Scientist: A phenylalanine sits on a loop at this site, offering its ring to a binder. The target is an SRPBCC domain-containing protein from Actinomycetes, and the binder is a 64-residue miniprotein.

Target: MNDSYTTTFTVPSTAAEVTDAITDPRAWWMTDIAGDTRQVGDEFSFEVPGVHYSRLRVTDLIPGELVVWEVVDGKVQFVADQDEWTGTRIRFAISSTDSGTTVRFTHEGLRPTDECYDACSGAWNLYAGASLRDLLVTGTGQPSSNPDEVTFQESARSSR

Starting binder: QESEEDRRRARRALRIFMRLFRRFIQAFRKNRHKFSPEEKKRMRRFMSILYYFLKALERLLARQ

The two are predicted to dock like this:
């Protein structure tokens, strides 16, 4: 057993609905995700500007069973080794049960010895553990959104 | 009514805080050679705590 971050939940949704939700991270993780998320080979990126950036590739997608993203380039700008995420894998294992569908989320390579672990695992509890679950149970997740649009407007007013 | 107004104020505060947080990280990175190893470690720990706090607050504000 490795010590990579993991969290698990069960929902009444079908395995197909779970797969669809996972591959729509704009609905539960970040609204500003750029790129494609639905097929093996697709790449997408998210950014909290100046704080945290990742570009990910869909490396495995077996509907109702498995979704895997590889972090092909990552920057966690508040830790010493900013590349901690690069080369790690984000895995969603999906299994049907009598009471619903279980999702086991694992960020392979995100370990307690990583400097960002407390912050990054806490953030995953909020998104992969809670927001995704809420999306599947209630129809609405809580993705974060990029504040740049408001910051742009504020900058325009200030330049006067 | 007041709950909505409080959420609006909190969202505005969050945007301002996030902007200041980004500026702090950038300034730290630009000037990190000026700090001792212990100072850098403390500053990075502080930034990690702020990052999680901001993510928790973003989610709370997004809940209905």
């Amino acid at each position: 057993m490795n010590d990579s971050y993991t969290t698990t939940f069960t929902v009444p949704s079908t395995a197909a609905e779970v797969t669809d939700a996972i591959t729509d991270p704009r609905a539960w993780w970040m609204t500003d995700i750029a790129g494609d998320t639905r097929q093996v080979g697709d790449e997408f990126s998210f950014e909290v500007p100046g704080v945290h950036y990742s570009r990910l590739r869909v490396t495995d997608l077996i509907p109702g069973e498995l979704v895997v993203w590889e972090v092909v380039d990552g920057k966690v700008q508040f830790v010493a080794d900013q590349d901690e995420w690069t080369g790690t894998r984000i895995r969603f294992a999906i299994s049907s049960t009598d009471s619903g569908t279980t999702v086991r989320f694992t960020h392979e390579g995100l370990r307690p010895t990583d400097e960002c672990y407390d912050a990054c695992s806490g953030a995953w509890n909020l998104y992969a553990g809670a927001s995704l679950r809420d999306l599947l149970v209630t129809g609405t997740g809580q993705p974060s959104s990029n504040p740049d649009e408001v910051t742009f407007q504020e900058s325009a007013r200030s330049s006067r | 009514q007041e709950s909505e107004e409080d959420r609006r104020r909190a969202r505005r505060a969050l945007r301002i805080f996030m902007r200041l947080f980004r500026r702090f990280i950038q300034a730290f990175r630009k000037n990190r050679h000026k700090f001792s190893p212990e100072e850098k470690k403390r500053m990075r720990r502080f930034m990690s705590i702020l990052y999680y706090f901001l993510k928790a607050l973003e989610r709370l504000l997004a809940r209905q």

Colleague: That ring is the target's Phe78, and two binder helices lie across the site. All structures and outcomes here are computed, with a model judging each interface, and none is measured.

Scientist: What does the first trial, I25V/Y52D/R63F, do?

Colleague: It is predicted to impair binding severely, leaving no reliable placement. At the start, the binder's Ile25 touches target Val51 and Gln77, Tyr52 covers target Ala119, Gly122 and Leu126, and Arg63 pairs with target Asp134. Putting a charge on a nonpolar patch and removing a salt bridge could both hurt.

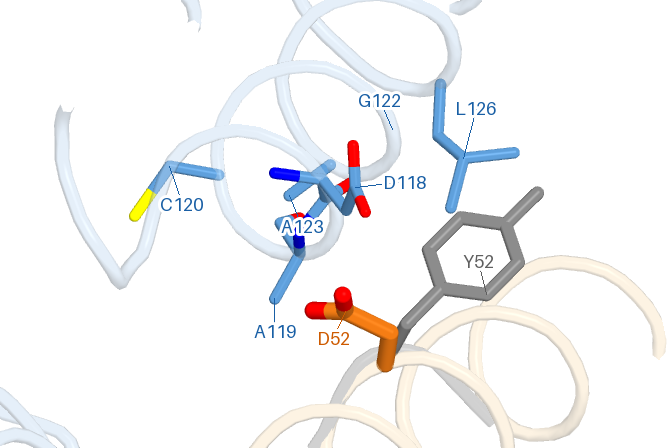
Y52D, overlaid on the earlier pose near target Ala119, Gly122 and Leu126, with the old side chain gray, the new one orange and target residues blue. These views use one predicted model apiece and draw its polar contacts as dashes; the discussion ignores those that don't recur across predictions.

Scientist: And R59H alone?

Colleague: That is expected to enhance affinity, and it becomes the current lead. Histidine stays against target Leu126 and Gln142 but gives up arginine's hydrogen bonds to them and its salt bridge with target Asp134. A compact ring may fit better, though the contacts don't explain the gain.

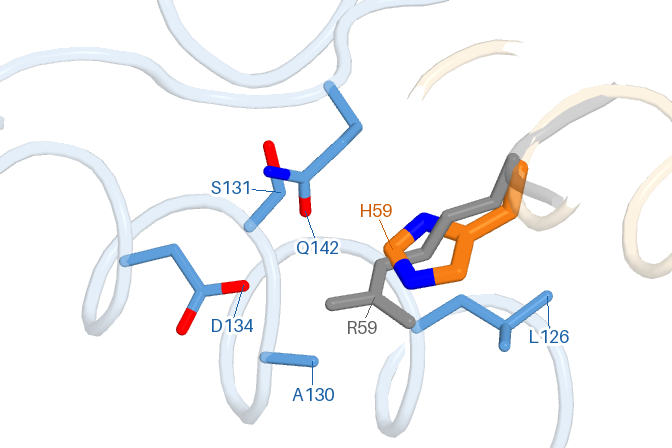
R59H beside target Leu126, Asp134 and Gln142.

Scientist: What about R44D?

Colleague: A large predicted loss, with no dependable pose. The binder's Arg44 lies along target Val79 and Ala80 and forms a salt bridge with target Glu115. Aspartate is shorter and would probably repel that glutamate.

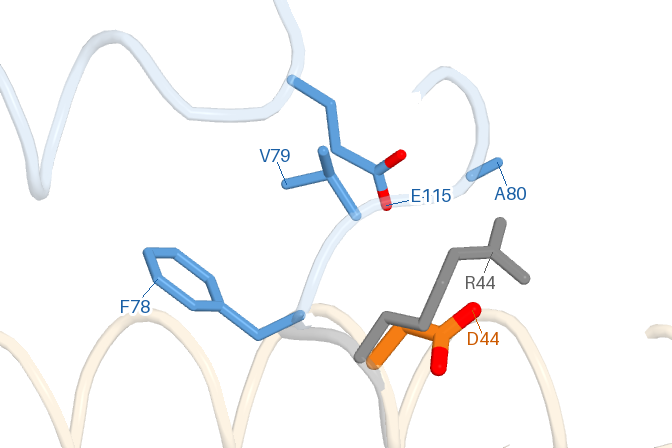
R44D, overlaid on the earlier pose near target Val79, Ala80 and Glu115.

Scientist: How does R15K/I25S/M47I fare?

Colleague: It is far less likely to bind, by the model, which cannot place it confidently. In the current lead, Arg15 only grazes the target, while Ile25 meets target Val51 and Gln77, and Met47 rests on target Phe78. Disturbing those last two contacts is a plausible cause, but no substitution is isolated.

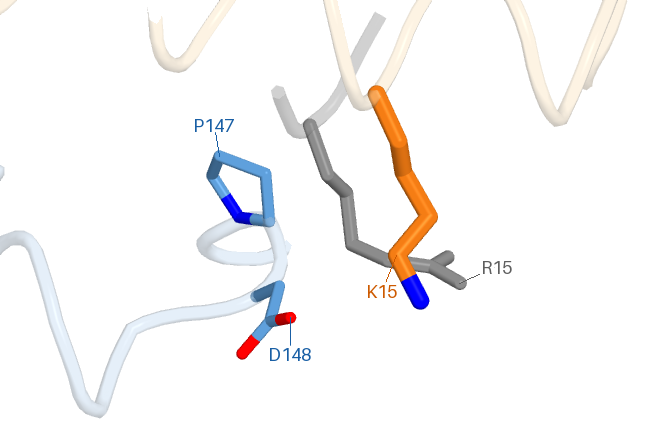
R15K near target Pro147 and Asp148.

Scientist: What happens with E5M/K55L?

Colleague: The pair is predicted to stabilize the complex and is carried forward. Binder position 5 makes no lasting contact either way. Lys55 lies against target Tyr127, whereas leucine brushes Ala123, Leu126, Tyr127 and Ser144, a largely nonpolar setting that may suit it. The binder's Met18 and Arg19 also gain contact with target Pro147, though its Tyr51 loses a hydrogen bond to target His52.

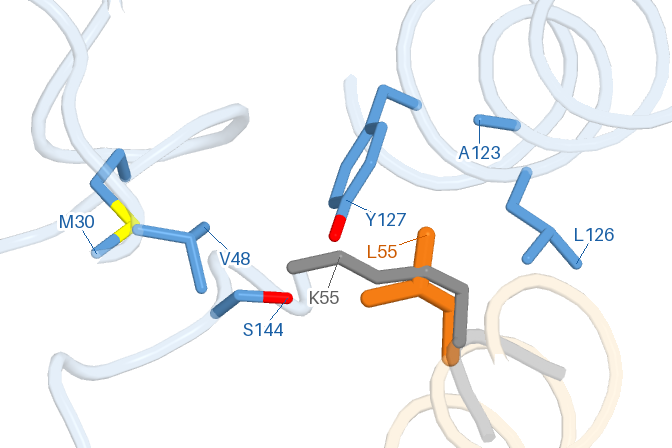
K55L among target Ala123, Leu126, Tyr127 and Ser144.

Scientist: And R8F/S48L?

Colleague: Expect sharply reduced affinity. Binder position 8 stays clear of the target. Ser48 touches only target Phe78, while leucine also reaches Val79, Glu115, Cys116 and Ala119. Yet the binder's Arg15 and Arg19 lose target Pro147, so the extra bulk may shift the whole binder. More contacts at one position need not help.

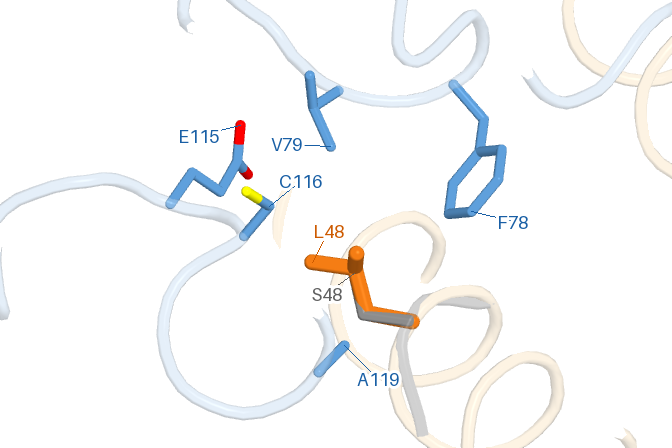
S48L beside target Phe78, Val79, Glu115 and Ala119.

Scientist: What does F21Y/R29E/A56Q give?

Colleague: A steep predicted loss, and an uncertain pose. Beforehand, the binder's Phe21 leans on target Val51, Arg29 skims target Gln77 and Gln82, and Ala56 skims target Leu126. New polar groups beside nonpolar residues might be costly, but these contacts identify no single cause.

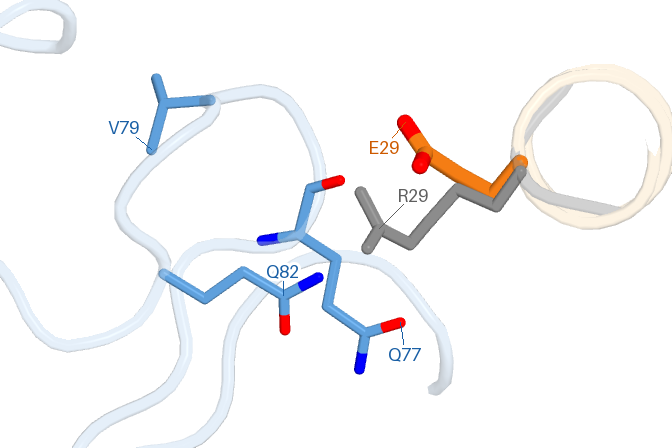
R29E, overlaid on the earlier pose near target Gln77 and Gln82.

Scientist: How about A56V/H59I?

Colleague: These are predicted to destabilize the complex greatly, and no convincing arrangement emerges. The binder's Ala56 and His59 both border target Leu126, and His59 also meets target Gln142. Side chains that branch near the backbone may sit poorly in this stretch of helix.

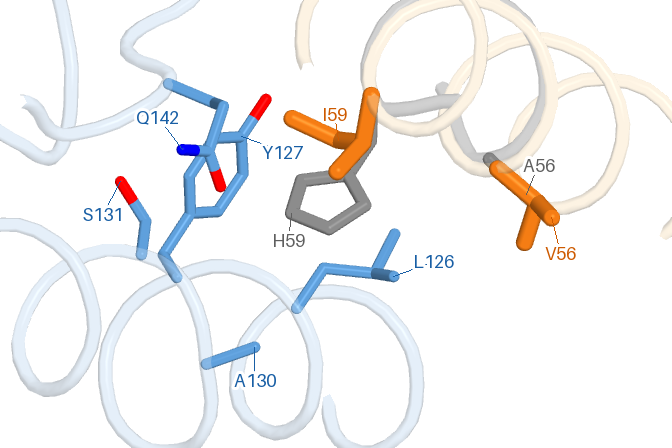
H59I and A56V near target Leu126 and Gln142.

Scientist: And R8M/E58Y/A62V?

Colleague: Binding is predicted to be badly impaired, with the placement unresolved. Binder Arg8 has no stable contact to lose, but Glu58 hydrogen-bonds to target Ser144 and the backbone of Ser145, and Ala62 touches target Gln142. Bulkier replacements may disrupt the fit to this polar loop.

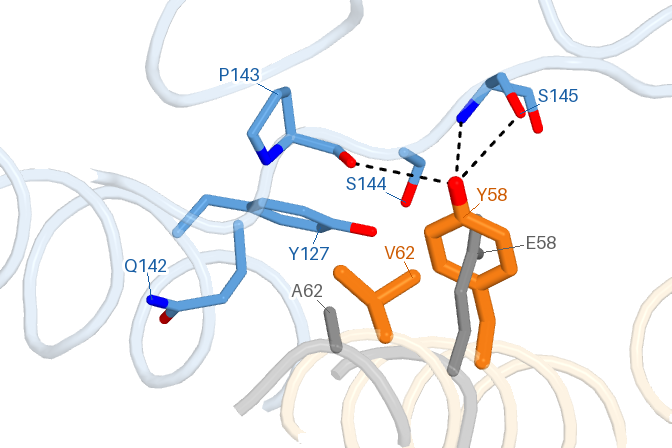
E58Y and A62V near target Gln142, Ser144 and Ser145.

Scientist: What does R22K do?

Colleague: It is expected to reduce affinity. Lysine keeps the salt bridge to target Asp148 and the contact with Val51, but trades the target's Pro49 and Gly50 for Pro147. Arginine's broad, flat end probably covers that loop better, so charge alone seems insufficient.

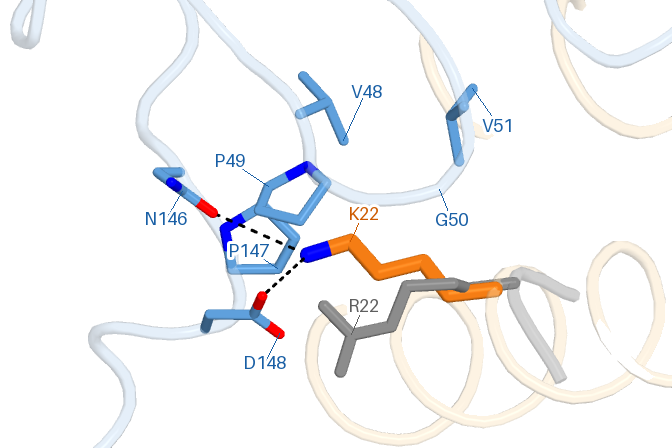
R22K among target Pro49, Gly50, Val51, Pro147 and Asp148.

Scientist: What of Y51N/L55G?

Colleague: The model finds it much less likely to bind and settles on no pose. The binder's Tyr51 spans target Val51 and Phe78, and Leu55 lightly contacts the area around target Tyr127. Shrinking both presumably leaves a gap, and glycine may also loosen the helix.

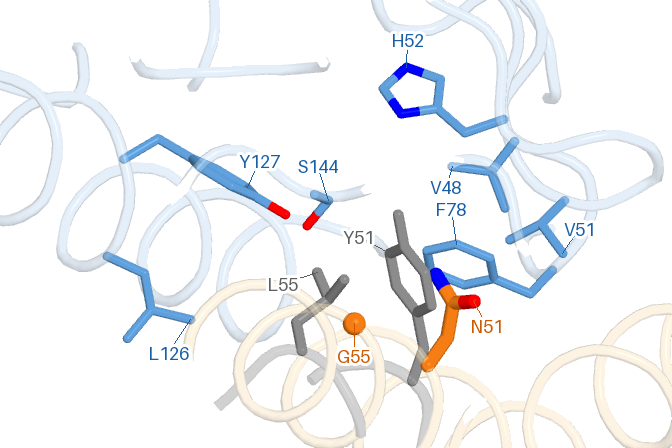
Y51N and L55G, overlaid on the earlier pose near target Val51, Phe78 and Tyr127.

Scientist: And S48G/Y52L?

Colleague: A predicted gain, making this the current lead. Binder Gly48 only brushes target Phe78 and Ala119. Leu52 keeps tyrosine's contacts with target Ala119 and Gly122 but covers less of that helix. Smaller side chains may let the helices sit closer, though neither substitution can claim the credit alone.

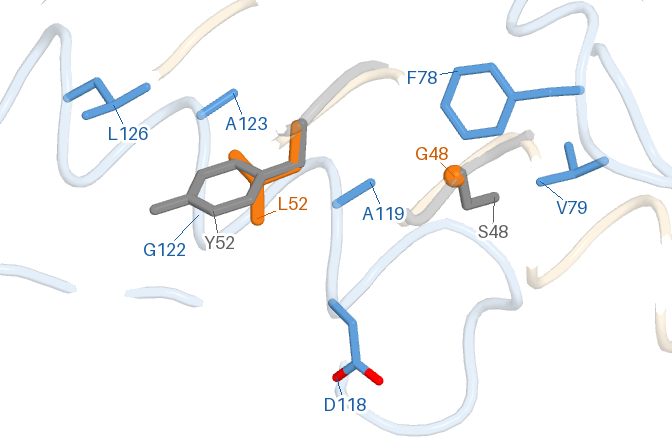
Y52L and S48G beside target Phe78, Ala119 and Gly122.

Scientist: How does Y51M/E58I turn out?

Colleague: Predicted affinity falls heavily, and the pose is unreliable. The binder gives up the ring lying against target Val51 and Phe78, and isoleucine cannot make glutamate's hydrogen bonds to target Ser144 and Ser145. Either could be responsible.

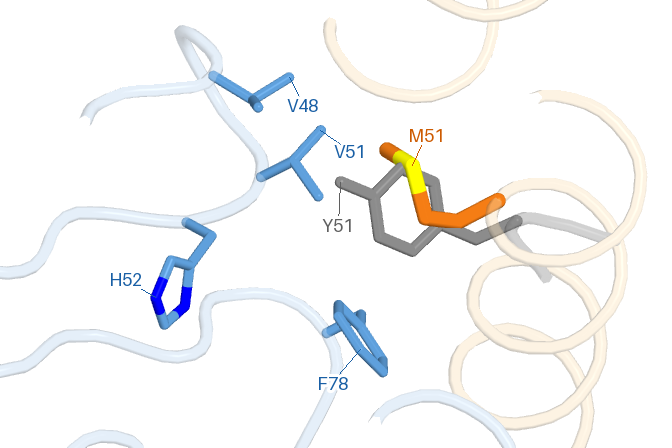
Y51M near target Val51 and Phe78.

Scientist: And R44V/E58Q?

Colleague: This pair is predicted to destabilize the complex markedly. Binder Gln58 preserves glutamate's hydrogen bonds, whereas Val44 keeps only target Val79, losing Phe78, Ala80 and the Glu115 salt bridge. That points to position 44, in line with R44D.

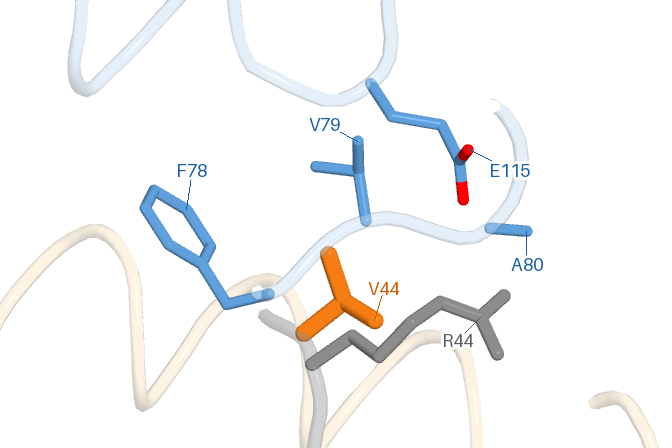
R44V beside target Phe78, Val79, Ala80 and Glu115.

Scientist: What about R44N/G48M/L55I?

Colleague: The predicted loss is large, with no trustworthy placement. Asparagine cannot form a salt bridge with target Glu115, methionine adds bulk beside target Phe78, and isoleucine changes the shape facing target Tyr127. The first two echo earlier losses, but their effects can't be separated.

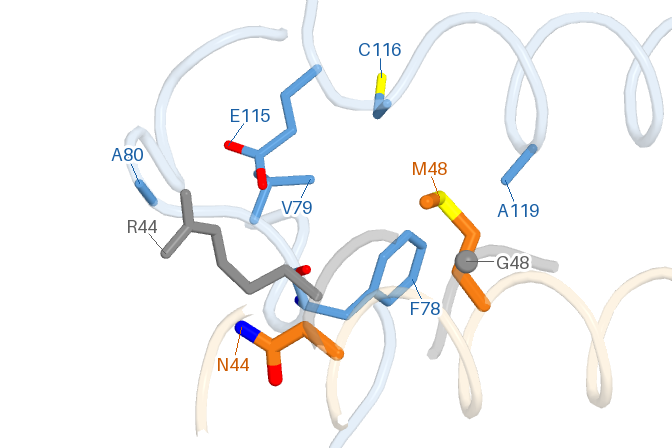
R44N and G48M near target Phe78, Glu115 and Ala119.

Scientist: What does F21L/A62K/R63K do?

Colleague: It is predicted to improve binding and becomes the current lead. Binder Lys62 keeps alanine's contact with target Gln142 and adds hydrogen bonds to target Ser145 and the backbone of Pro143. Lys63 retains the salt bridge with target Asp134, while Leu21 loses phenylalanine's contact with target Val51. The new hydrogen bonds are a plausible explanation, though not an isolated one.

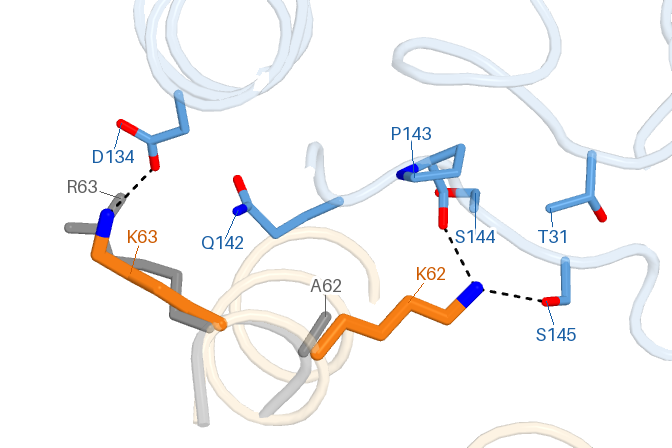
A62K and R63K near target Asp134, Gln142, Pro143 and Ser145.

Scientist: And R29N/A56K/L60Y?

Colleague: Predicted binding is essentially unchanged, so the current lead stays. Binder Asn29 turns glancing contacts into hydrogen bonds with target Gln82 and the backbone of Gln77. Lys56 touches target Leu126 as alanine does, and position 60 stays off the interface. Contacts lost with target Val48 and Ala123 may offset the new bonds.

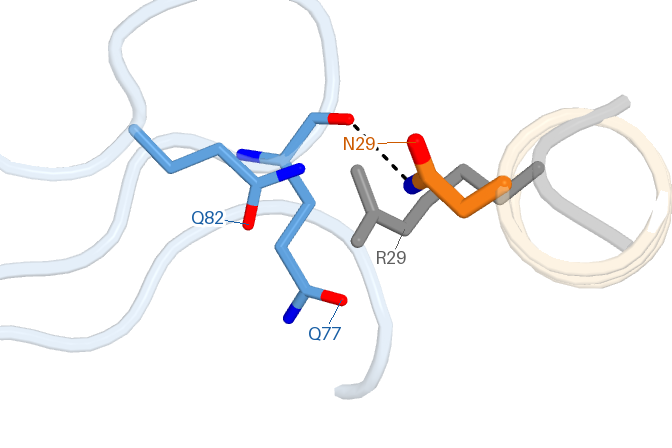
R29N beside target Gln77 and Gln82.

Scientist: Which design comes out best overall?

Colleague: The one carrying E5M/F21L/S48G/Y52L/K55L/R59H/A62K/R63K. It is predicted to bind far better than the start, with a confidently modelled interface.

Final binder: QESEMDRRRARRALRIFMRLLRRFIQAFRKNRHKFSPEEKKRMRRFMGILYLFLLALEHLLKKQ

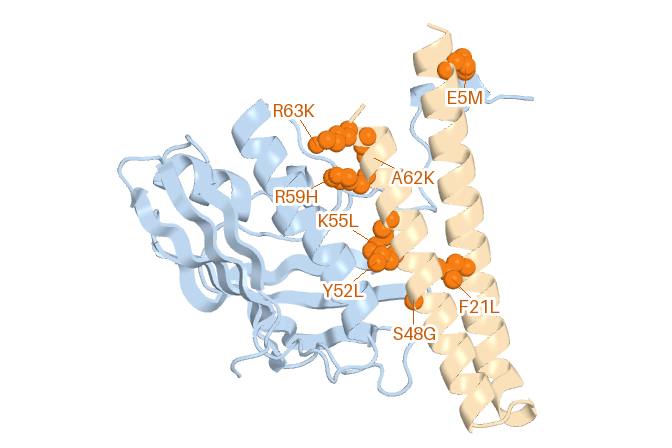
The final complex, with the target pale blue, the binder pale orange and side chains that differ from the start as orange spheres.

Scientist: So what does this target want from a binder?

Colleague: The single substitutions give the clearest guidance. The predictions favor binder Arg44 against target Glu115, arginine over lysine at 22 beside target Pro49 and Asp148, and histidine over arginine at 59 against target Leu126 and Gln142.

Combined substitutions give more tentative preferences. Around target Val51 and Phe78, they favor the binder's nonpolar Ile25 and Met47 and aromatic Tyr51, with a very small residue at 48. Leucines at binder positions 52 and 55 suit the target helix from Ala119 to Tyr127. A hydrogen-bonding side chain at 58 and lysine at 62 suit the target's Ser144 loop, and a positive charge at 63 complements its Asp134.

The predictions argue against replacing binder Arg44 and, less certainly, against bulk at 48, an acid at 52, or losing the ring at 51.